The target is a DUF1492 domain-containing protein from Streptococcus.

Target sequence: MKGQTFDSMPKSQSNDNRTEEMNIKAIDRIAELYQEIEKEYKEQEELVRAIEELEEPIENIVMRLLYIDGLPWSQIQRRLNCSNATIQRARDKAISHLSKIFDNNGSK

Starting binder sequence: MDEIEDKAKKIKEAIKNIRENDEYYFDDGDDNSIQKKLDRLALHRVRKLIKWIELIQLIEIVAENKEKKEKKKK

In silico complex, binder last:
């Protein structure tokens, strides 16, 4: 028997009520997790796009490798053949550019 | 399961990389600063993997309960 979705769910009337309540809680938590993942993705999307749109090549790649790919500094230095100081300067300049984008949107 | 073990290995690696980079993360500033937003982005992979593991476990629980219910009717 295939009743309507919510209306056909029993109100804890049988010996299997605990299993059915565990199922409902699990399904509710699954829905919450999808919502949390989608919300986090939307919150990150604007920052990721701003990083990808950085015009200076060194700023673009450093910020992508460091904050999007999550590589350790030592691997970034090796891949780019750059000193730690060069990477830090690129990050600082990128942060300055990103701050202008997000501060302008905040009207102050 | 193999998916959960794969995700756990990726979490261990991601945490190791975060610890290596720890001295470069920002210690202060308000929660809305770009520096804090970048720190949260760096941690995003770990948070996503942890939520993915919980999701897989919950789906398996629902599937197992469905099997038990079908066997019980038999």
């Amino acid at each position: 028997m295939k009743g309507q979705t919510f209306d056909s769910m029993p109100k804890s009337q049988s010996n299997d009520n605990r299993t059915e309540e565990m199922n409902i809680k699990a399904i509710d938590r699954i829905a919450e997790l999808y919502q949390e993942i989608e919300k986090e993705y939307k919150e990150q999307e604007e920052l990721v796009r701003a990083i990808e749109e950085l015009e200076e090549p060194i700023e673009n790649i450093v910020m992508r490798l460091l904050y999007i790919d999550g590589l350790p500094w030592s691997q970034i230095q090796r891949r780019l053949n750059c000193s730690n100081a060069t990477i830090q300067r690129a990050r600082d300049k990128a942060i300055s550019h990103l701050s202008k984008i997000f501060d302008n949107n905040g009207s102050k | 399961m193999d998916e959960i073990e794969d995700k756990a290995k990726k979490i261990k690696e991601a945490i190791k990389n975060i610890r290596e980079n720890d001295e470069y993360y920002f210690d202060d500033g308000d929660d809305n600063s770009i520096q804090k937003k970048l720190d949260r982005l760096a941690l995003h992979r770990v948070r996503k993997l942890i939520k993915w593991i919980e999701l897989i476990q919950l789906i398996e629980i629902v599937a197992e309960n469905k099997e038990k219910k079908e066997k019980k009717k038999k």

All structures and effects on binding described here come from computation rather than experiment.

## Variant 1

Binder Glu20 touches target Pro72 and hydrogen-bonds to Ser74, while binder Glu54 forms a salt bridge with target Arg29 and rests against Leu33. What happens when E20S and E54K are combined?

Prediction: Predicted affinity is much lower, and no reliable pose emerges. Serine may be too short and lysine may repel target Arg29, but their effects cannot be separated. The starting design remains the template, the best design so far.

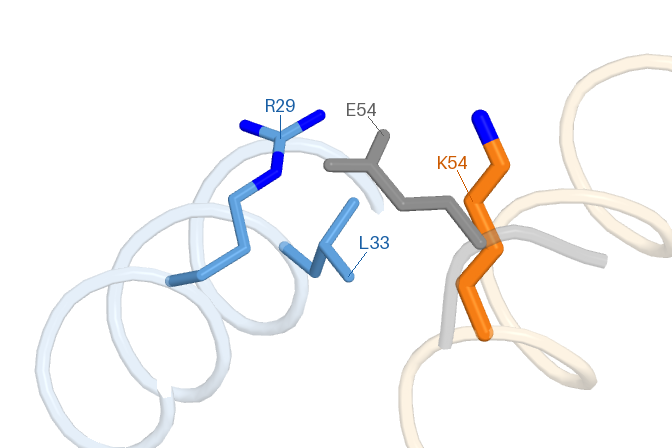
E54K near target Arg29 and Leu33, with the old side chain gray, the new one orange and target residues blue. Only one of the repeated predictions is pictured each time, with dashes for its possible hydrogen bonds; only those that persist from model to model count as bonds in the text.

## Variant 2

Binder Asn21 hydrogen-bonds to the backbone of target Leu71 and Trp73 and packs against Pro72 and Trp73. What does N21E do?

Prediction: It is predicted to diminish binding, leaving the pose uncertain. Asparagine both donates and accepts hydrogen bonds, whereas the longer glutamate only accepts, which probably suits this backbone poorly.

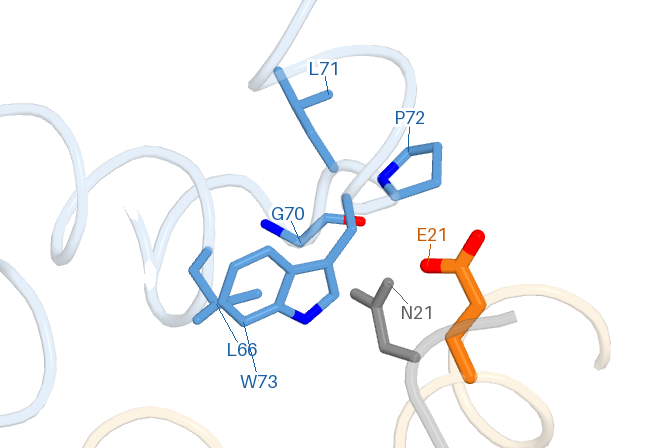
N21E overlaid on the template's pose, near target Leu71, Pro72 and Trp73.

## Variant 3

How does N21Y fare, putting an aromatic ring in place of that backbone-binding asparagine?

Prediction: Predicted affinity is lower, with no dependable pose. Tyrosine is probably too bulky to reproduce the amide's close hydrogen bonds.

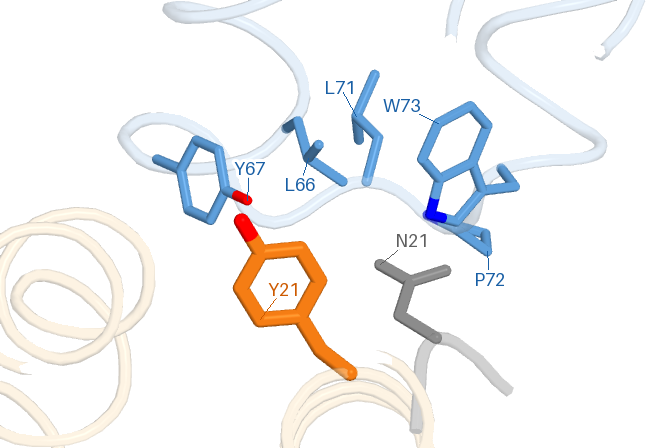
N21Y overlaid on the template's pose, near target Leu71, Pro72 and Trp73.

## Variant 4

Binder Ile34, on the second helix, lies against target Leu98, Ser99 and Phe102. What follows from I34K?

Prediction: The substitution is predicted to diminish binding sharply, and the binder cannot be placed reliably. Burying a charge in this largely hydrophobic patch is the likely cost.

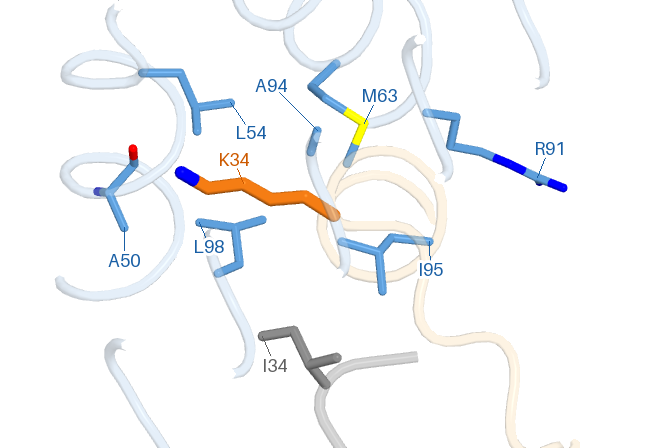
I34K overlaid on the template's pose, near target Met63, Ile95 and Leu98.

## Variant 5

Binder Glu54 contacts target Arg29 and Leu33, and binder Lys72 pairs with target Asp16. What is the effect of E54D with K72L?

Prediction: The pair has lower predicted affinity. Both salt bridges disappear: Asp54 only grazes target Leu33, and Leu72 finds no lasting partner. Lost packing or lost charge pairing could be responsible.

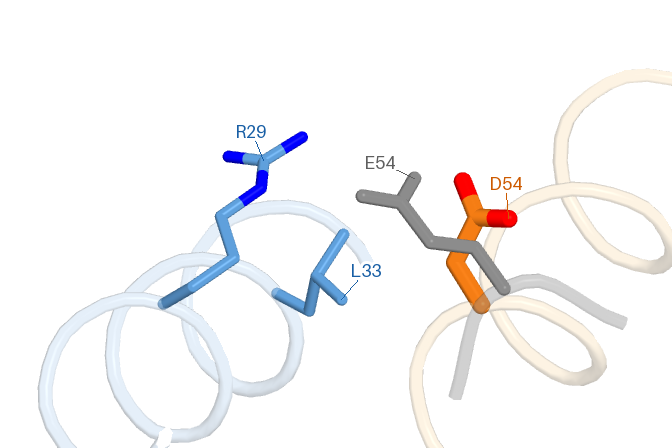
E54D beside target Arg29 and Leu33.

## Variant 6

Binder Asn17, on the first helix, hydrogen-bonds to the backbone of target Gly70 and touches Pro72. How does N17Y compare?

Prediction: Predicted affinity is lower, and the pose is unresolved. This target loop seems to favor a compact amide over a large ring.

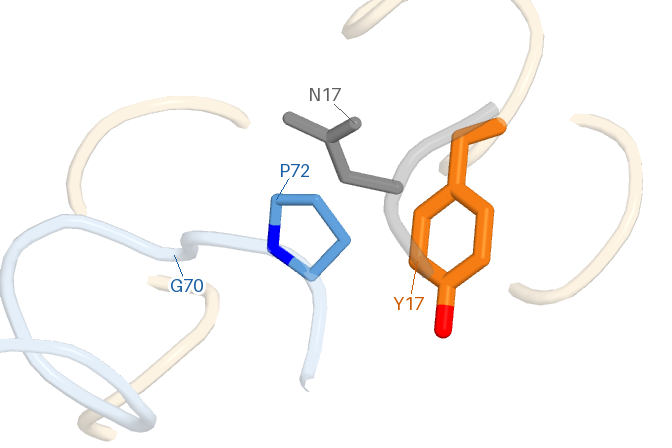
N17Y overlaid on the template's pose, near target Gly70 and Pro72.

## Variant 7

What if I34M replaces the binder isoleucine that meets target Leu98, Ser99 and Phe102?

Prediction: Predicted affinity is essentially unchanged, so the template stays. Met34 keeps those contacts and also reaches target Leu47 and Ile95. Given the lysine result, nonpolar character appears to matter more than exact shape.

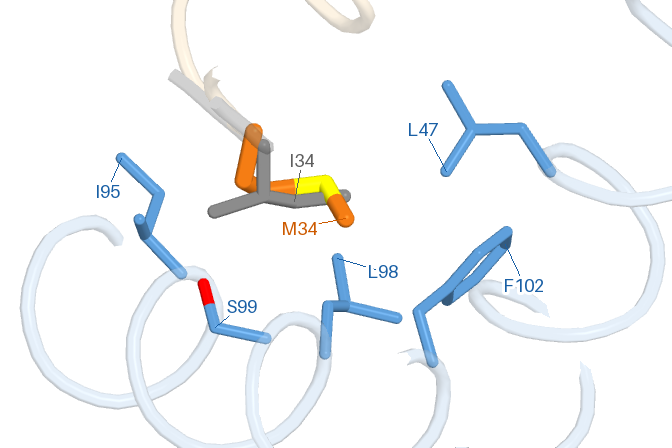
I34M among target Leu47, Ile95, Leu98, Ser99 and Phe102.

## Variant 8

Binder Lys48, on the second helix, makes no persistent contact with the target. What does K48I change?

Prediction: It is predicted to boost binding and becomes the template. Ile48 packs against target Ile37, Glu40 and Tyr41. The added hydrophobic contact apparently outweighs a lost salt bridge between binder Lys51 and target Glu40.

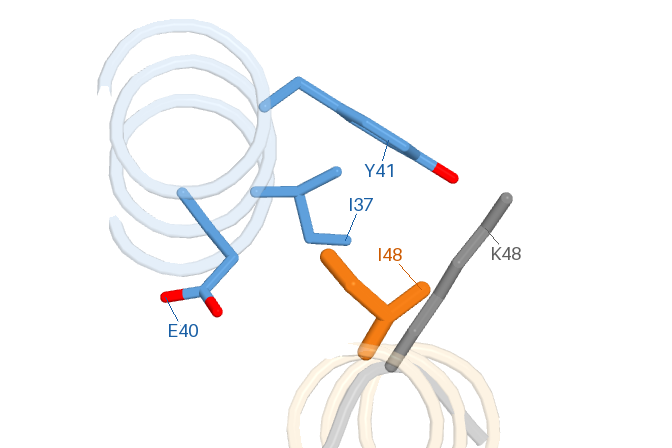
K48I beside target Ile37, Glu40 and Tyr41.

## Variant 9

Binder Asn21 holds the backbone of target Leu71 and Trp73, and binder Leu58 lies against target Ala26, Arg29 and Ile30. How do N21D and L58Q fare together?

Prediction: They are predicted to diminish binding. Gln58 keeps the same neighbors, but Asp21 disengages, and binder Asn17 and Tyr24 lose contacts with the target's Gly70 to Trp73 stretch. Losing the amide donor at 21 is a plausible cause, though a polar residue at 58 may contribute.

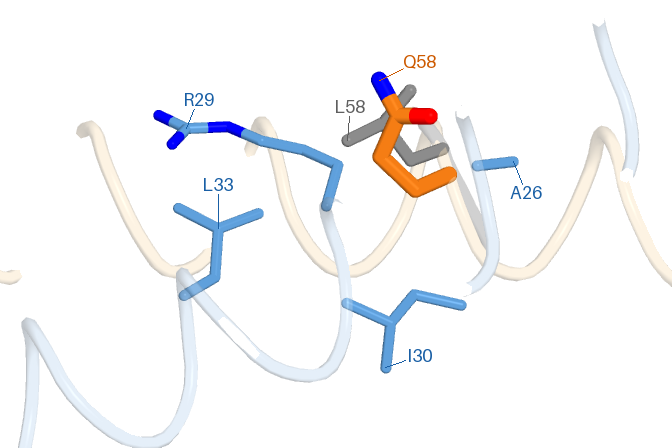
L58Q beside target Ala26, Arg29, Ile30 and Leu33.

## Variant 10

Tyr25, in the binder's loop, hydrogen-bonds to the backbone of target Leu66 and packs against Leu66 and Tyr67. What comes of Y25E?

Prediction: Predicted affinity is about the same, and the template is retained. Glu25 only brushes target Trp73 and Arg91, and binder Tyr24 loses a backbone hydrogen bond to Arg91. The contacts do not explain why this costs so little.

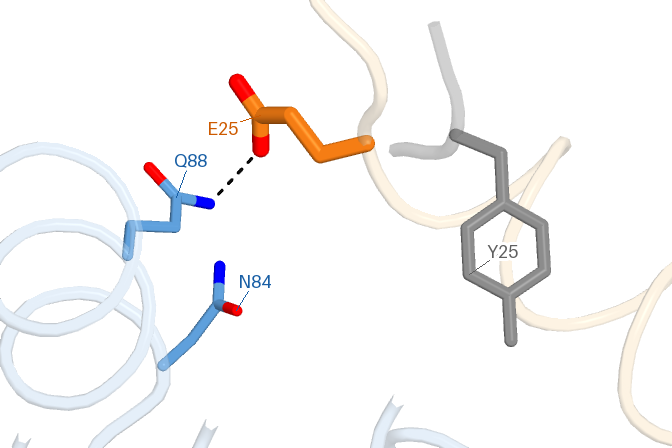
Y25E near target Asn84 and Gln88, with the old binder overlaid on the new pose.

## Variant 11

Binder Ala42 touches target Tyr67, and binder Leu55 touches target Ile30, Leu33 and Tyr34. What do A42R and L55I do together?

Prediction: Predicted affinity is higher, and both substitutions join the template. Arg42 still meets target Tyr67, while Ile55 keeps Leu33 and Tyr34 but leaves Ile30. Among other shifts, binder Tyr25 gains a hydrogen bond to target Tyr67 and binder Arg45 loses one to target Asp69. The interface may settle into a better fit, but neither substitution can be credited alone.

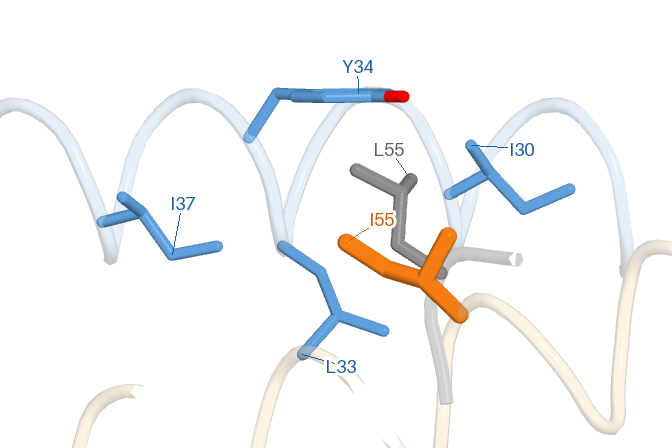
L55I beside target Ile30, Leu33, Tyr34 and Ile37.

## Variant 12

Binder His44 hydrogen-bonds to target Glu40 and packs against Glu40, Tyr41 and Gln44. What is the result of H44E?

Prediction: Predicted affinity is far lower. Glu44 hydrogen-bonds to target Gln44 but sits close to target Glu43, so repulsion on this acidic surface is the likely problem. Farther away, binder Asn17 and Glu20 lose their hydrogen bonds to the target.

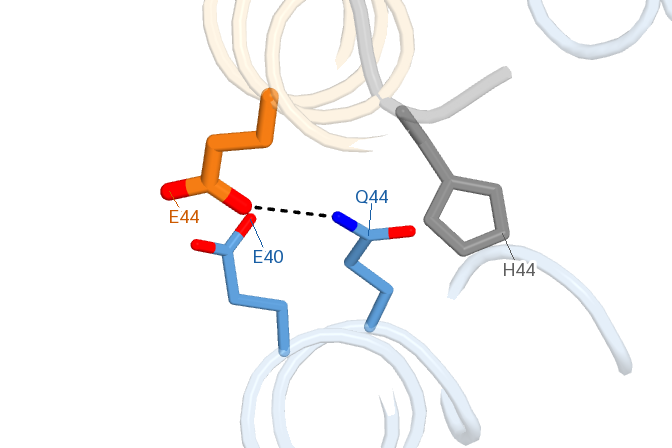
H44E near target Glu40 and Gln44, with the old binder overlaid on the new pose.

## Variant 13

Binder Val62 only skims target Asn23, Ala26 and Ile27. Does V62L make a difference?

Prediction: Predicted binding holds steady, and valine stays. Leu62 packs more fully against those residues, but binder Asn65 stops packing against target Asn23, perhaps offsetting the gain.

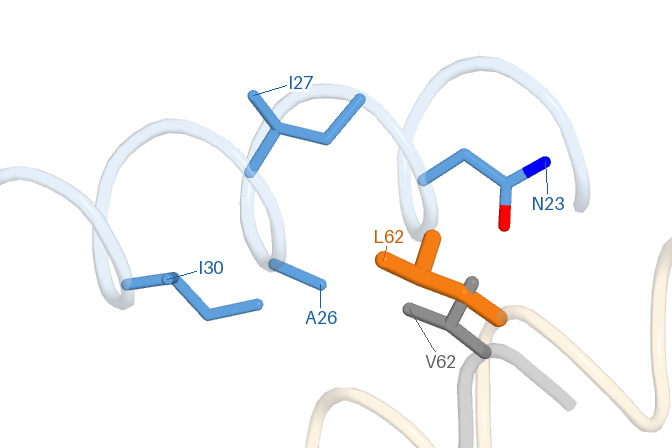
V62L beside target Asn23, Ala26, Ile27 and Ile30.

## Variant 14

Binder Lys66, late in the second helix, has no stable target partner. How does K66I perform?

Prediction: There is little change in predicted affinity, so it is not adopted. Ile66 makes only glancing contact with polar target Asn23, probably burying little surface, and binder Tyr25 loses its packing against target Tyr67.

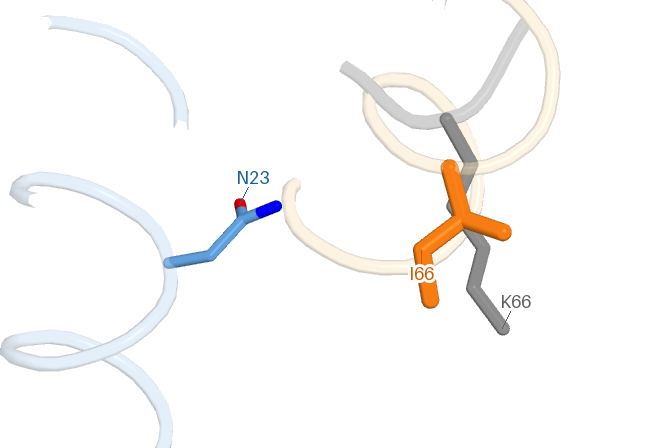
K66I near target Asn23.

## Variant 15

Binder Lys12 makes no regular target contact, and binder Ile59 just grazes target Ile30. What happens with K12E and I59K?

Prediction: Predicted affinity stays level, and neither is kept. Glu12 also lacks a partner. Lys59 hydrogen-bonds to target Tyr34, but binder Lys69 loses its salt bridge to target Glu20, possibly an even trade.

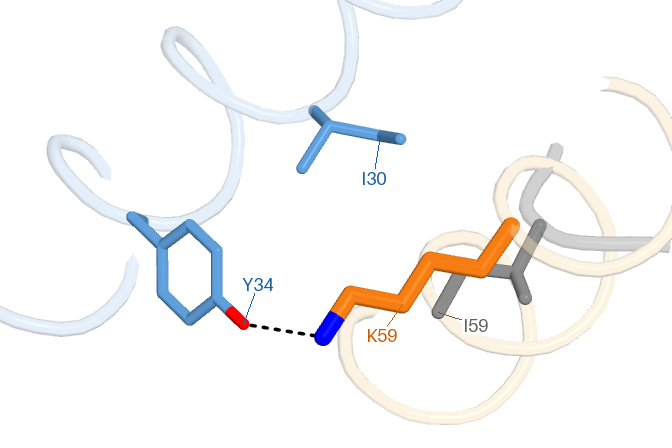
I59K beside target Ile30 and Tyr34.

## Variant 16

Binder Glu70, near the C-terminus, has no consistent contact with the target. What does E70L do?

Prediction: It leaves predicted binding much as it was and is set aside. Leu70 is likewise unengaged, presumably having no target surface within reach.

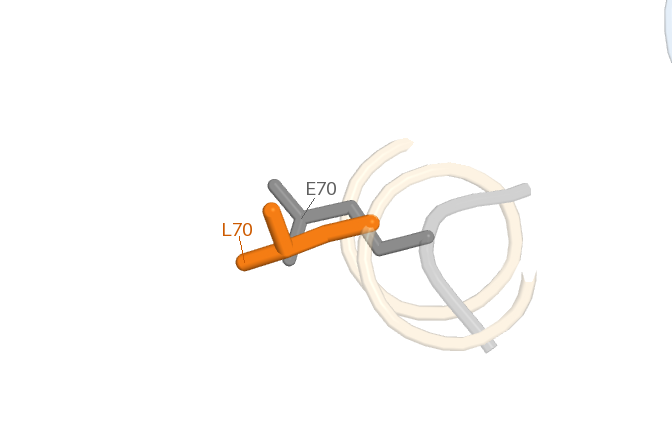
E70L, with no target residue close enough to be drawn.

## Variant 17

Binder Glu54 pairs with target Arg29 and touches Leu33, while binder Ile59 lightly meets target Ile30. How do E54I and I59K combine?

Prediction: Predicted affinity is comparable, so the template stands. Ile54 keeps the packing against target Leu33, and Lys59 contacts target Ile30 and hydrogen-bonds to Tyr34. The bridge to Arg29 is gone, as is that between binder Lys51 and target Glu36. These bridges seem dispensable here, although Lys59 may compensate.

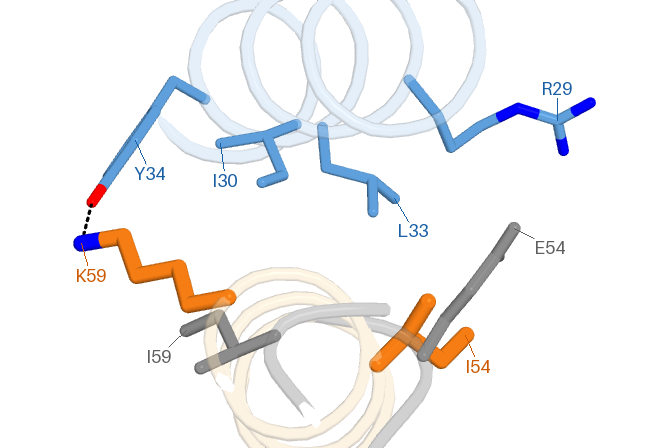
E54I and I59K beside target Arg29, Ile30, Leu33 and Tyr34.

## Variant 18

Binder Ile55 sits against target Leu33 and Tyr34. What is the effect of I55F?

Prediction: It is predicted to diminish binding. Phe55 exchanges those partners for target Ile30, and binder Trp52 loses contact with target Tyr34. The ring is probably too large to fit where leucine and isoleucine do.

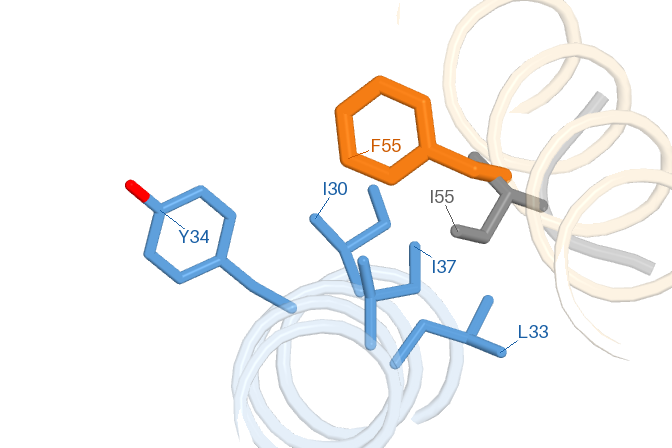
I55F beside target Ile30, Leu33, Tyr34 and Ile37.

## What the predictions favor

The best design is variant 11, which carries K48I, A42R and L55I and has much higher predicted affinity than the starting binder.

Final sequence: MDEIEDKAKKIKEAIKNIRENDEYYFDDGDDNSIQKKLDRLRLHRVRILIKWIEIIQLIEIVAENKEKKEKKKK

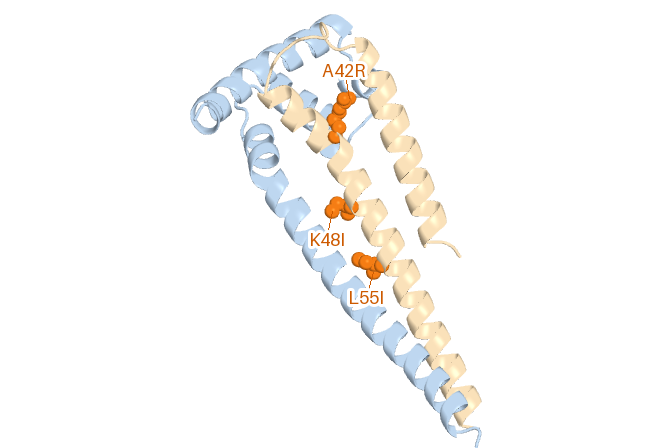
The final complex, with the target pale blue, the binder pale orange and the substituted side chains as orange spheres.

The predictions favor a nonpolar face along the binder's second helix. Position 34 suits isoleucine or methionine against target Leu98 and Phe102, position 48 suits isoleucine against target Ile37 and Tyr41, and position 55 suits a branched aliphatic residue against target Leu33 and Tyr34. Binder Leu38, Leu41, Trp52 and Leu58 extend this face, though none is tested alone. Arg42, against target Tyr67, is supported only in combination with Ile55.

Among polar contacts, the predictions favor asparagine at binder positions 17 and 21, bonding to the target backbone from Gly70 to Trp73, and histidine at 44, beside target Glu40. They argue against lysine at 34, glutamate at 44, acidic residues at 21, and aromatic rings at 17, 21 or 55. Larger or more hydrophobic side chains at binder positions 62, 66 and 70 bring no predicted gain.